# Reading side-chain replacements in a minibinder for a phage-related protein

A glycine sits in a helix of the target, a residue with no side chain right beside a bulky phenylalanine. The target is a phage-related protein from Pseudomonadota, and the site spans helices and a neighbouring strand. The binder is an 86-residue minibinder that meets it mainly through helices 1 and 4.

Target sequence: MKRIEFRGTALVDLRDFPQSIKRDAGFQLDKVQNGLPPDDFKPMKTIGAGVVELRVRDESGAFRVVYVAKFESAIYLLHCFQKKTPKGRQA

Starting binder sequence: MSKKEALFILRFMVKQNEDAKKFVEERGIDLNKLSLKEKKKLIVELYDIIKETEKETGNITASELLEMIYKLDDKEYEKIKKEVEQ

Structure prediction before any mutation:
């Protein structure tokens, strides 16, 4: 079992997410803490070995949590962001 | 707070803070077998341990995640504490 740690701006980034998105991300991160993959993710091999992009969305938009979980010490949240209108649609 | 939500919070606290983990292990507590009231009492106990550890180490990751993800901040902690003391 691994604890979660923040790196860089990840804490501030995540704090700005809508509450429903934060709660969904928390459920998915619990799965990762138990050694299970999240429901929706993308490996980010070009950023580094073991880097994963966790994907969550609702009616407010599409959000990403970039983390690395290959280390025994912790799961490191590296960066969090909202994808800009992925299909070019506006609010 | 549902029994399932309380279990999820307790699992997170134990994973995130070694002193919280030791507290549970030393007392032989099985988180799955606790009633909702017992879970809430334990949440109060572990929240105190987490805040003390974070004050000593300067690492506030656990309390930040509890607030951001589970809406468990100082205000909610006080509400739960009053609830279980009655």
């Amino acid at each position: 079992m691994k604890r979660i740690e923040f790196r860089g701006t990840a804490l501030v980034d995540l704090r700005d997410f809508p509450q429903s998105i934060k709660r969904d991300a928390g459920f998915q991160l619990d799965k990762v803490q138990n050694g299970l993959p999240p429901d929706d993710f993308k490996p980010m091999k070009t950023i580094g070995a073991g880097v994963v992009e966790l994907r969550v969305r609702d009616e407010s938009g599409a959000f990403r949590v970039v983390y690395v979980a290959k280390f025994e010490s912790a799961i490191y949240l590296l960066h969090c962001f909202q994808k800009k209108t992925p299909k070019g649609r506006q609010a | 707070m549902s029994k399932k939500e309380a279990l999820f919070i307790l699992r997170f606290m134990v994973k995130q803070n070694e002193d919280a983990k030791k507290f549970v292990e030393e007392r032989g507590i099985d988180l799955n077998k606790l009633s909702l009231k017992e879970k809430k009492k334990l949440i109060v106990e572990l929240y105190d341990i987490i805040k003390e550890t974070e004050k000593e180490t300067g690492n506030i990751t656990a309390s930040e995640l509890l607030e951001m993800i589970y809406k468990l901040d100082d205000k909610e902690y006080e509400k739960i504490k009053k609830e279980v003391e009655q």

All structures and binding outcomes here come from computation, and none has been measured. Each trial makes replacements in the parent, meaning the best design so far.

## I69F

Binder Ile69, in helix 4, rests on target Gly26 and makes a backbone hydrogen bond to Gln19. What does an aromatic ring do here?

The modelled interaction gets far stronger, and I69F enters the parent. Phe69 reaches target Leu14 and Leu29 as well as Gly26, probably filling the space that glycine leaves open.

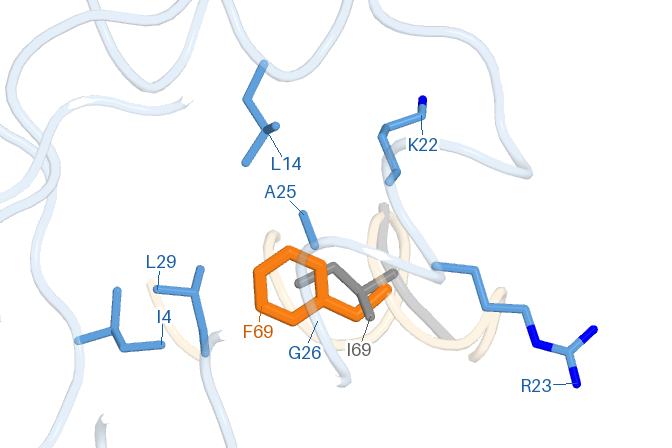
I69F near target Leu14, Gly26 and Leu29, with the old side chain gray, the new one orange and target residues blue. These views use one predicted model apiece and draw its polar contacts as dashes; the discussion ignores those that don't recur across predictions.

## M68S

Next door, binder Met68 lies against target Phe6, Leu14, Arg15 and Lys22. How does a small, polar serine compare?

It scores far below the parent. Ser68 keeps the backbone hydrogen bond to target Gln19 but otherwise touches only Leu14, suggesting that this patch needs more nonpolar cover.

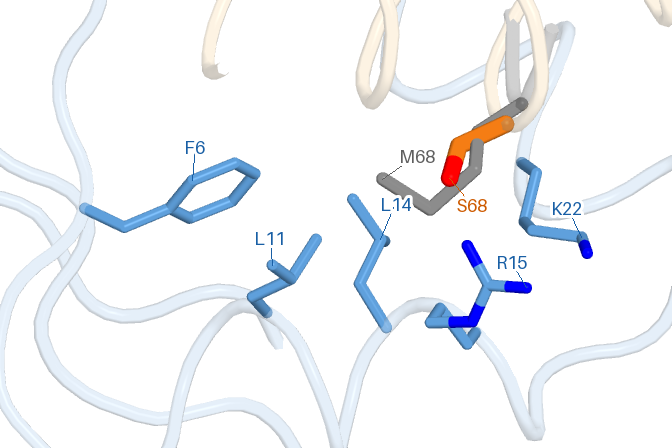
M68S among target Phe6, Leu14, Arg15 and Lys22.

## F69L

Binder Phe69 spans target Leu14, Gly26 and Leu29. What happens with leucine, also hydrophobic?

The variant is a far poorer predicted binder. It has no reliable modelled placement, so its contacts are unknown; perhaps a branched chain cannot cover the glycine as a flat ring does.

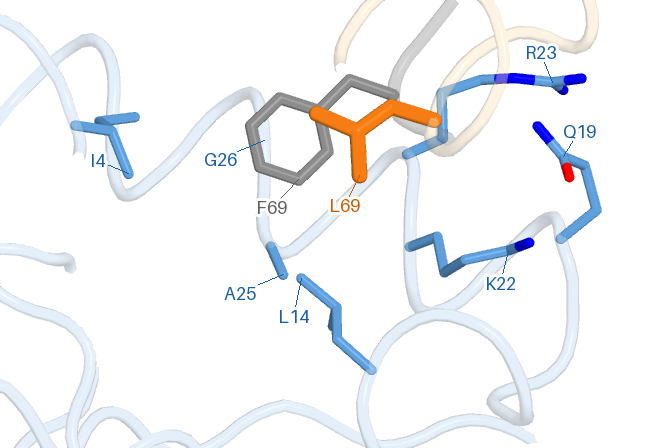
F69L near target Leu14, Ala25 and Gly26.

## M68F

Binder Met68 fits its flexible chain among target Phe6, Leu14, Arg15 and Lys22. How does phenylalanine fare there?

This replacement is predicted to destabilize the complex greatly, and Met68 stays. No trustworthy arrangement emerges, though a rigid ring may be too bulky for the space.

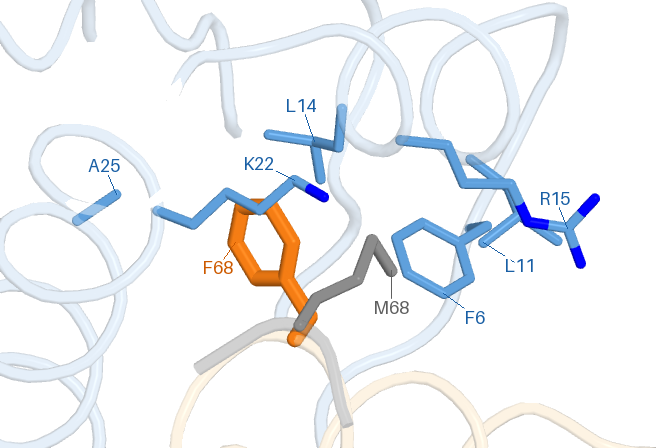
M68F beside target Phe6, Leu14, Arg15 and Lys22.

## T61N

Early in helix 4, binder Thr61 hydrogen-bonds to Glu5 and touches Phe6 on the target strand. What follows when an amide replaces its hydroxyl?

The design scores below the parent. Asn61 still bonds to Glu5 but leaves Phe6, so a compact hydroxyl side chain may fit this strand more comfortably.

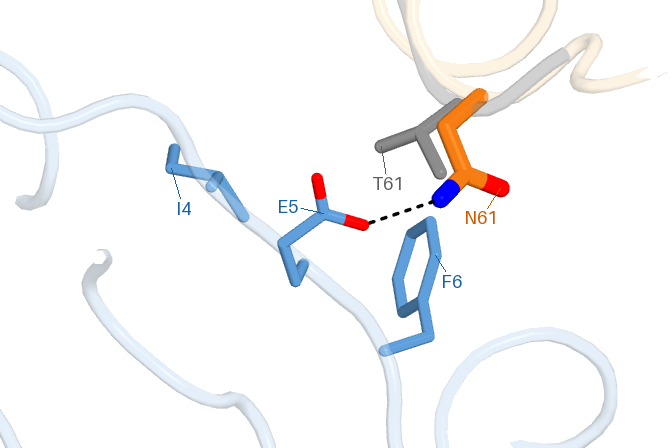
T61N against target Ile4, Glu5 and Phe6.

## L65F and F69E

In helix 4, binder Leu65 contacts target Ile4 and Phe6, while binder Phe69 covers Leu14, Gly26 and Leu29. What comes of a ring at the first position and an acid at the second?

Together they are expected to reduce affinity sharply, and the binder's placement becomes uncertain. Burying a charge on a nonpolar patch is a plausible cost, but the two effects cannot be separated.

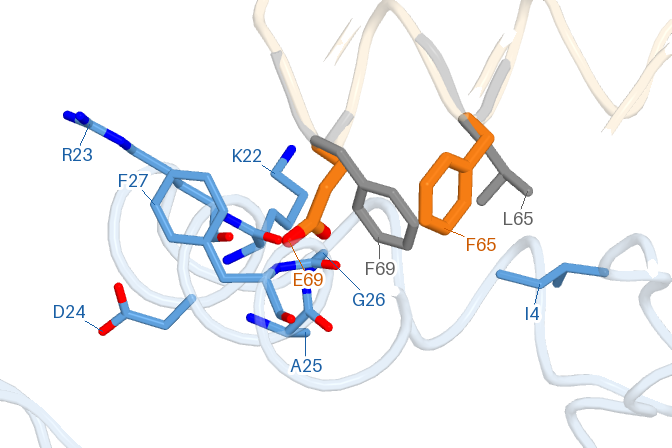
L65F and F69E, laid onto the parent's pose, near target Ile4, Ala25 and Gly26.

## E64L

Binder Glu64, in helix 4, touches target Leu11 and forms a salt bridge with Arg15. How does an uncharged leucine do?

The modelled interaction gets much weaker, with no dependable structure to inspect. Leucine cannot pair with arginine, and this partly charged spot may prefer a polar residue.

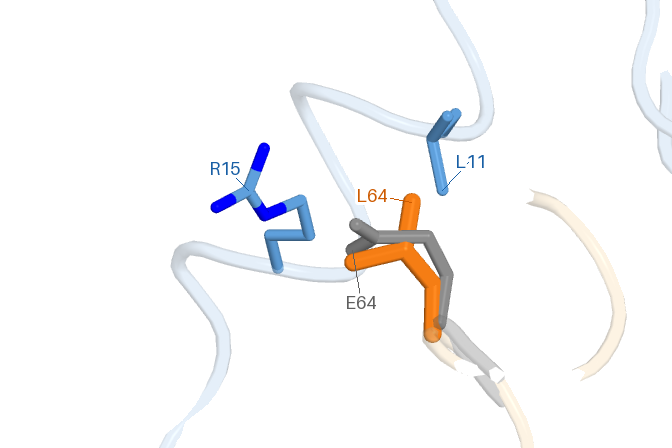
E64L beside target Leu11 and Arg15.

## F12Y and M68A

Binder Phe12, in helix 1, only grazes target Ile4 and Gln33, whereas binder Met68 meets Phe6, Leu14, Arg15 and Lys22. What if the first gains a hydroxyl and the second shrinks to alanine?

The pair scores far below the parent and cannot be placed with confidence. Alanine may be too small, as serine seems to be, though Tyr12 could also contribute.

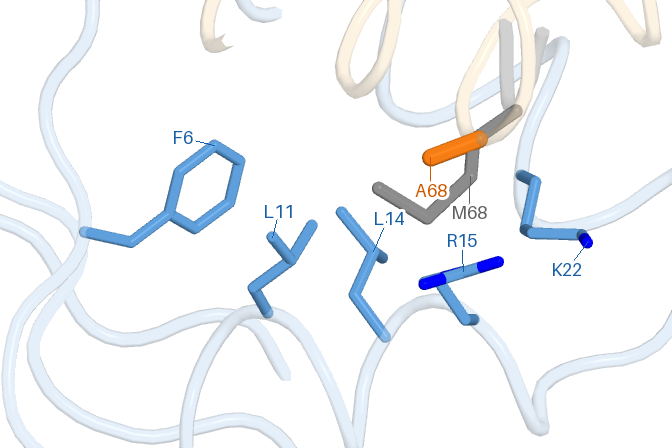
M68A among target Phe6, Leu14, Arg15 and Lys22.

## K15Y and T61S

In helix 1, binder Lys15 forms a salt bridge with target Asp30, touches Gln33 and hydrogen-bonds to Asn34. Binder Thr61 engages target Glu5 and Phe6. What do tyrosine and serine bring?

They are predicted to stabilize the complex, and both join the parent. Tyr15 lies against target Met1, Asp30 and Gln33 and hydrogen-bonds to Asp30 and Asn34, while Ser61 has no consistent contact. The ring's broad face and polar tip may explain the gain, but neither replacement is tested alone here.

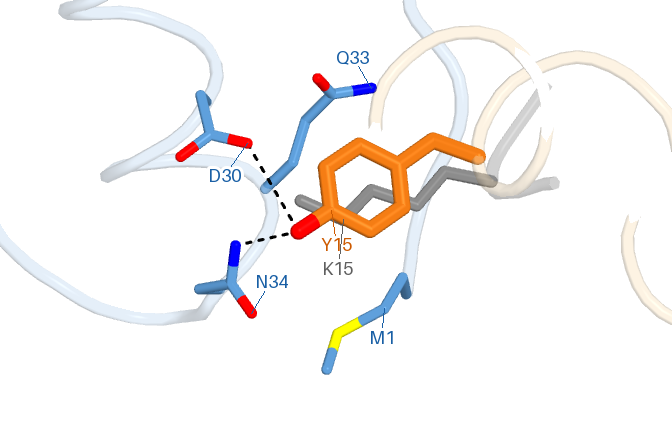
K15Y near target Met1, Asp30, Gln33 and Asn34.

## M68V

Binder Met68 now contacts target Phe6, Leu11, Leu14 and Arg15. How does a short, branched valine compare?

The variant is a better predicted binder and becomes the parent. Val68 trades target Phe6 for Lys22, keeping the other contacts, and binder Asn59 and Ser61 gain hydrogen bonds to target Glu5. Valine probably supplies enough nonpolar surface with less flexibility to lose on binding.

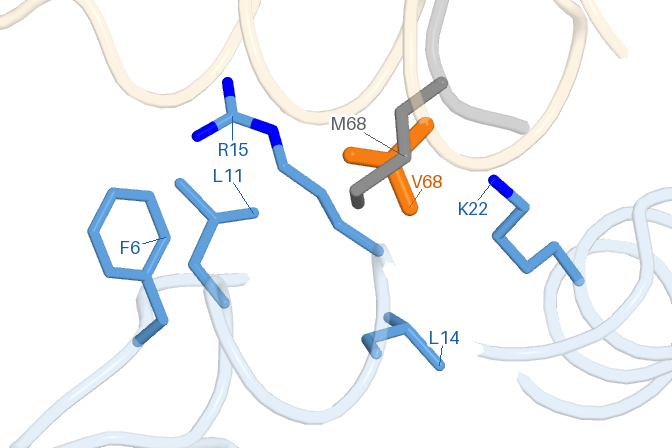
M68V among target Leu11, Leu14, Arg15 and Lys22.

## K71Q

In the loop after helix 4, binder Lys71 leans on target Gln19. What does a neutral glutamine change?

It is expected to reduce affinity greatly, so Lys71 stays. Gln71 keeps that contact and adds a hydrogen bond to target Arg23, but binder Phe69 loses its backbone bond to Gln19, and binder Ser61 its bond to Glu5. A shift in seating may outweigh the local gain.

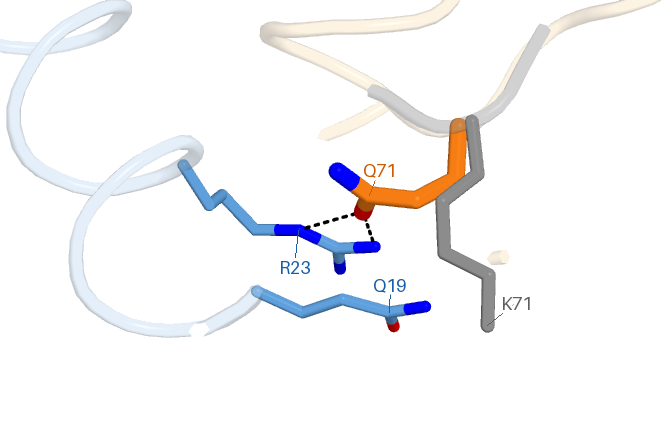
K71Q beside target Gln19 and Arg23.

## S61T

Binder Ser61 now hydrogen-bonds to target Glu5 and touches Phe6. Does threonine's extra methyl group matter?

The design scores about level with the parent, which keeps serine. Thr61 holds both contacts and adds packing against Glu5, so the shared hydroxyl seems more relevant than the methyl.

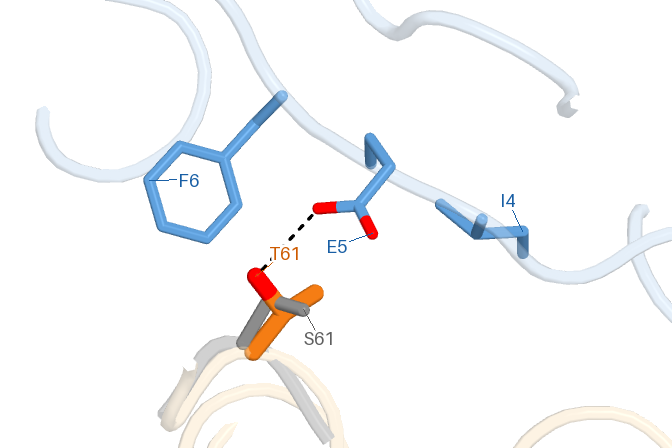
S61T against target Ile4, Glu5 and Phe6.

## F8R and V68W

Binder Phe8, in helix 1, rests on target Phe27 and Asp30, and binder Val68 on Leu11, Leu14, Arg15 and Lys22. How do arginine and tryptophan fare?

The result is a much poorer predicted binder. Trp68 keeps valine's partners, but Arg8 touches only Phe27, binder Arg11 loses its salt bridge to target Asp30, and binder Lys71 nears the like-charged target Arg23. Either added charge or added bulk could be responsible.

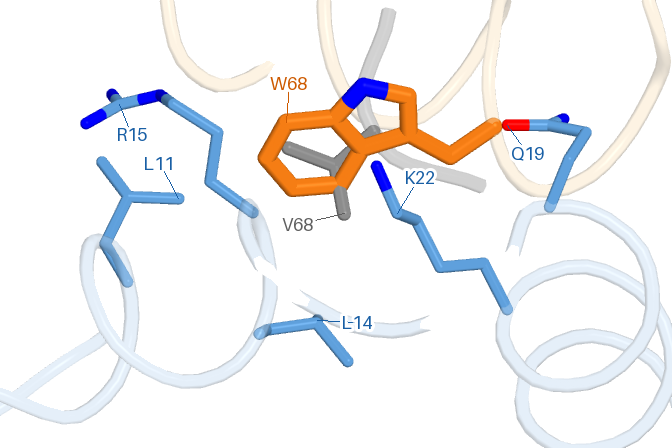
V68W among target Leu11, Leu14, Arg15 and Lys22.

## F69Y

The ring of binder Phe69 sits on target Leu14, Gly26 and Leu29. What does adding a hydroxyl do?

Tyrosine is predicted to destabilize the complex severely. Its position is unresolved, but the hydroxyl would plausibly point into nonpolar surroundings with little room and no bonding partner.

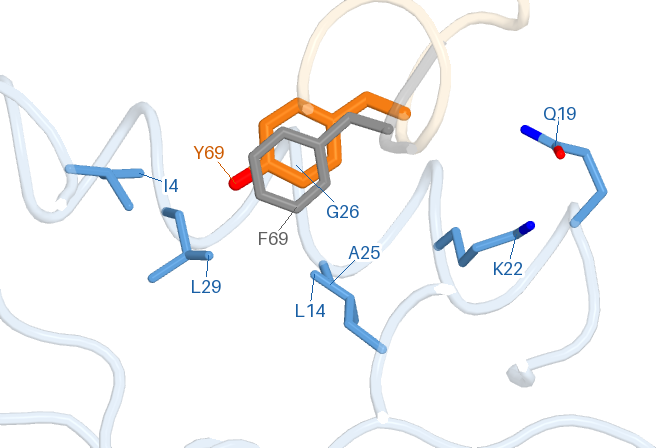
F69Y near target Leu14, Gly26 and Leu29.

## Q16N

Binder Gln16, in helix 1, lies along target Arg3 and Ile4, hydrogen-bonding to the Ile4 backbone and to Gln33. What happens when it is one carbon shorter?

The modelled interaction gets weaker, and Gln16 stays. Asn16 merely brushes Arg3, so its amide apparently falls short of both hydrogen bonds.

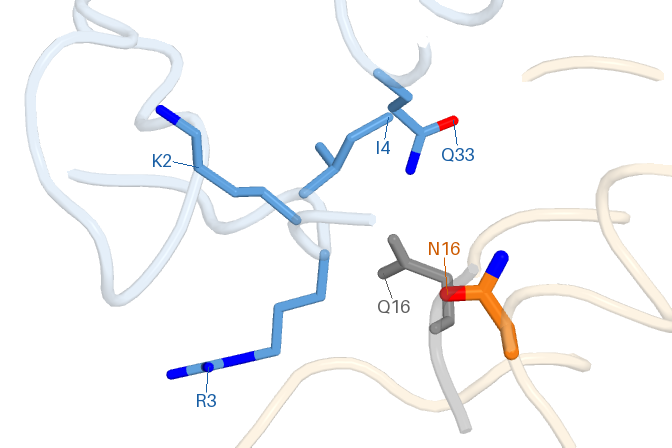
Q16N beside target Arg3, Ile4 and Gln33.

## E64W and V68D

Binder Glu64 touches target Leu11 and pairs with Arg15, while binder Val68 covers both of those, Leu14 and Lys22. What results from tryptophan at 64 and an acid at 68?

This variant scores far below the parent. Trp64 lies on Leu11 and Arg15, and Asp68 forms salt bridges with Arg15 and Lys22 but leaves both leucines. The new charge pairs may not repay the lost nonpolar contact, although either replacement could carry the cost.

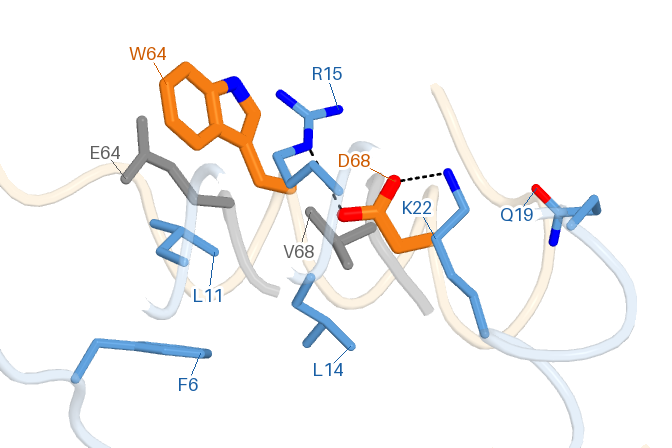
E64W and V68D near target Leu11, Leu14, Arg15 and Lys22.

## L65G and K71G

Binder Leu65 contacts target Ile4 and Phe6, and binder Lys71 contacts Gln19. What if both side chains are removed?

The pair is expected to enhance affinity and is carried forward. The glycines hardly touch the target, but binder Glu64 and Val68 now reach target Phe6, while Glu64 loses its salt bridge to Arg15. The helix may settle differently with less bulk. Still, glycine usually weakens helices, and the contacts do not clearly explain the gain or assign it to either replacement.

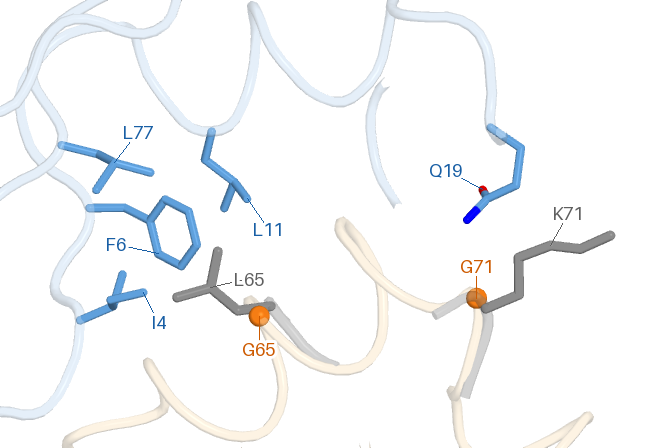
L65G and K71G near target Ile4, Phe6 and Gln19.

## S61T alongside Gly65 and Gly71

In this parent, binder Ser61 hydrogen-bonds to the backbone of target Ile4 and touches Glu5. How does threonine compare in this setting?

Predicted affinity is essentially unchanged, and serine stays. Thr61 bonds to Glu5 and touches Phe6 instead, apparently an equivalent way to hold the strand.

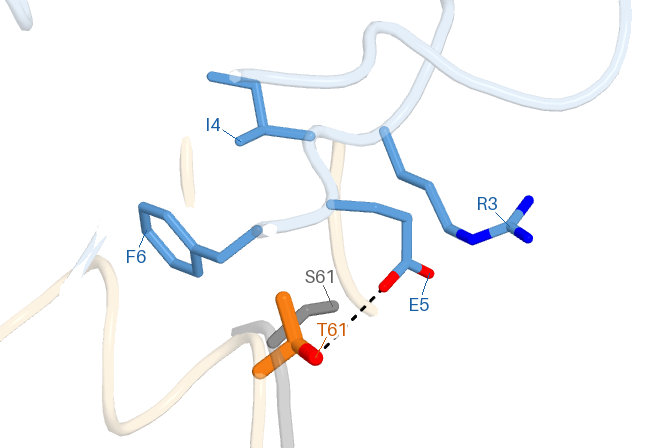
S61T beside target Ile4, Glu5 and Phe6.

## V68I

Binder Val68 now meets target Phe6, Leu11, Leu14 and Arg15. What does one more carbon do?

The modelled interaction is about as strong as before, and valine is retained. Ile68 adds target Lys22 while binder Phe69 loses Leu14, changes that may offset each other.

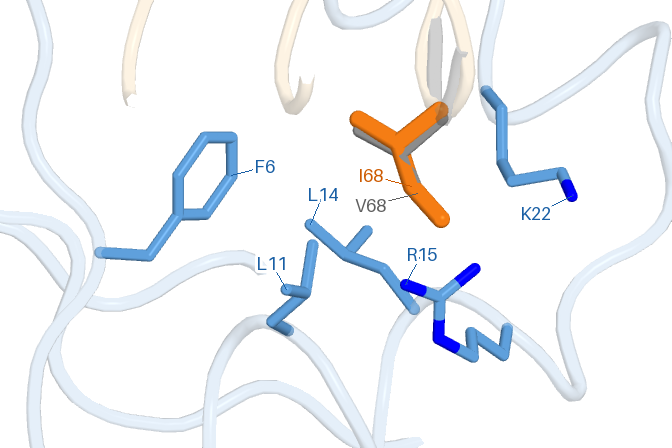
V68I among target Phe6, Leu11, Leu14, Arg15 and Lys22.

## What this target wants from a binder

The best design of the series carries K15Y, T61S, L65G, M68V, I69F and K71G. It scores far above the start, and its interface is modelled with confidence.

Its sequence: MSKKEALFILRFMVYQNEDAKKFVEERGIDLNKLSLKEKKKLIVELYDIIKETEKETGNISASEGLEVFYGLDDKEYEKIKKEVEQ

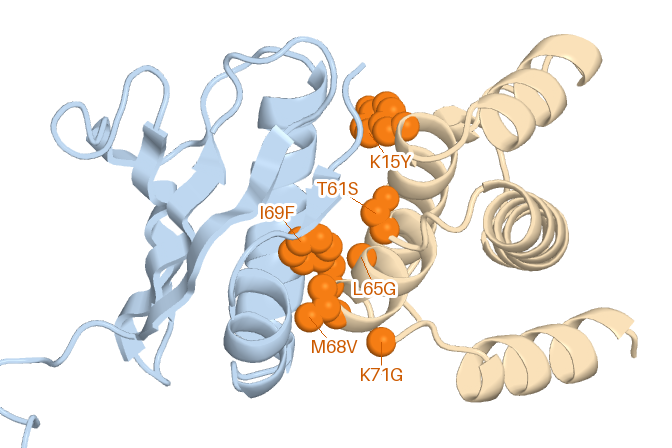
The whole final complex, with the target pale blue, the binder pale orange and side chains that differ from the start as orange spheres.

The predictions favor a closely fitted nonpolar pair on binder helix 4. Position 69 does best with phenylalanine over target Gly26, Leu14 and Leu29, well ahead of isoleucine, leucine or tyrosine. Position 68 prefers valine or isoleucine against target Phe6, Leu11, Leu14 and Arg15.

Around this pair, they favor serine or threonine at binder position 61 and the reach of glutamine at 16, both facing the target strand. Binder Phe8 on target Phe27 persists, as do salt bridges from binder Arg11 and Glu67 to target Asp30 and Arg15. Binder Tyr15 and the glycines at 65 and 71 are supported only as parts of paired replacements.

The predictions argue against serine or a bulky ring at 68, a polar tip at 69, leucine in place of Glu64 and glutamine at 71. They also caution against choosing a side chain for a new hydrogen bond or salt bridge without checking what the rest of the interface loses.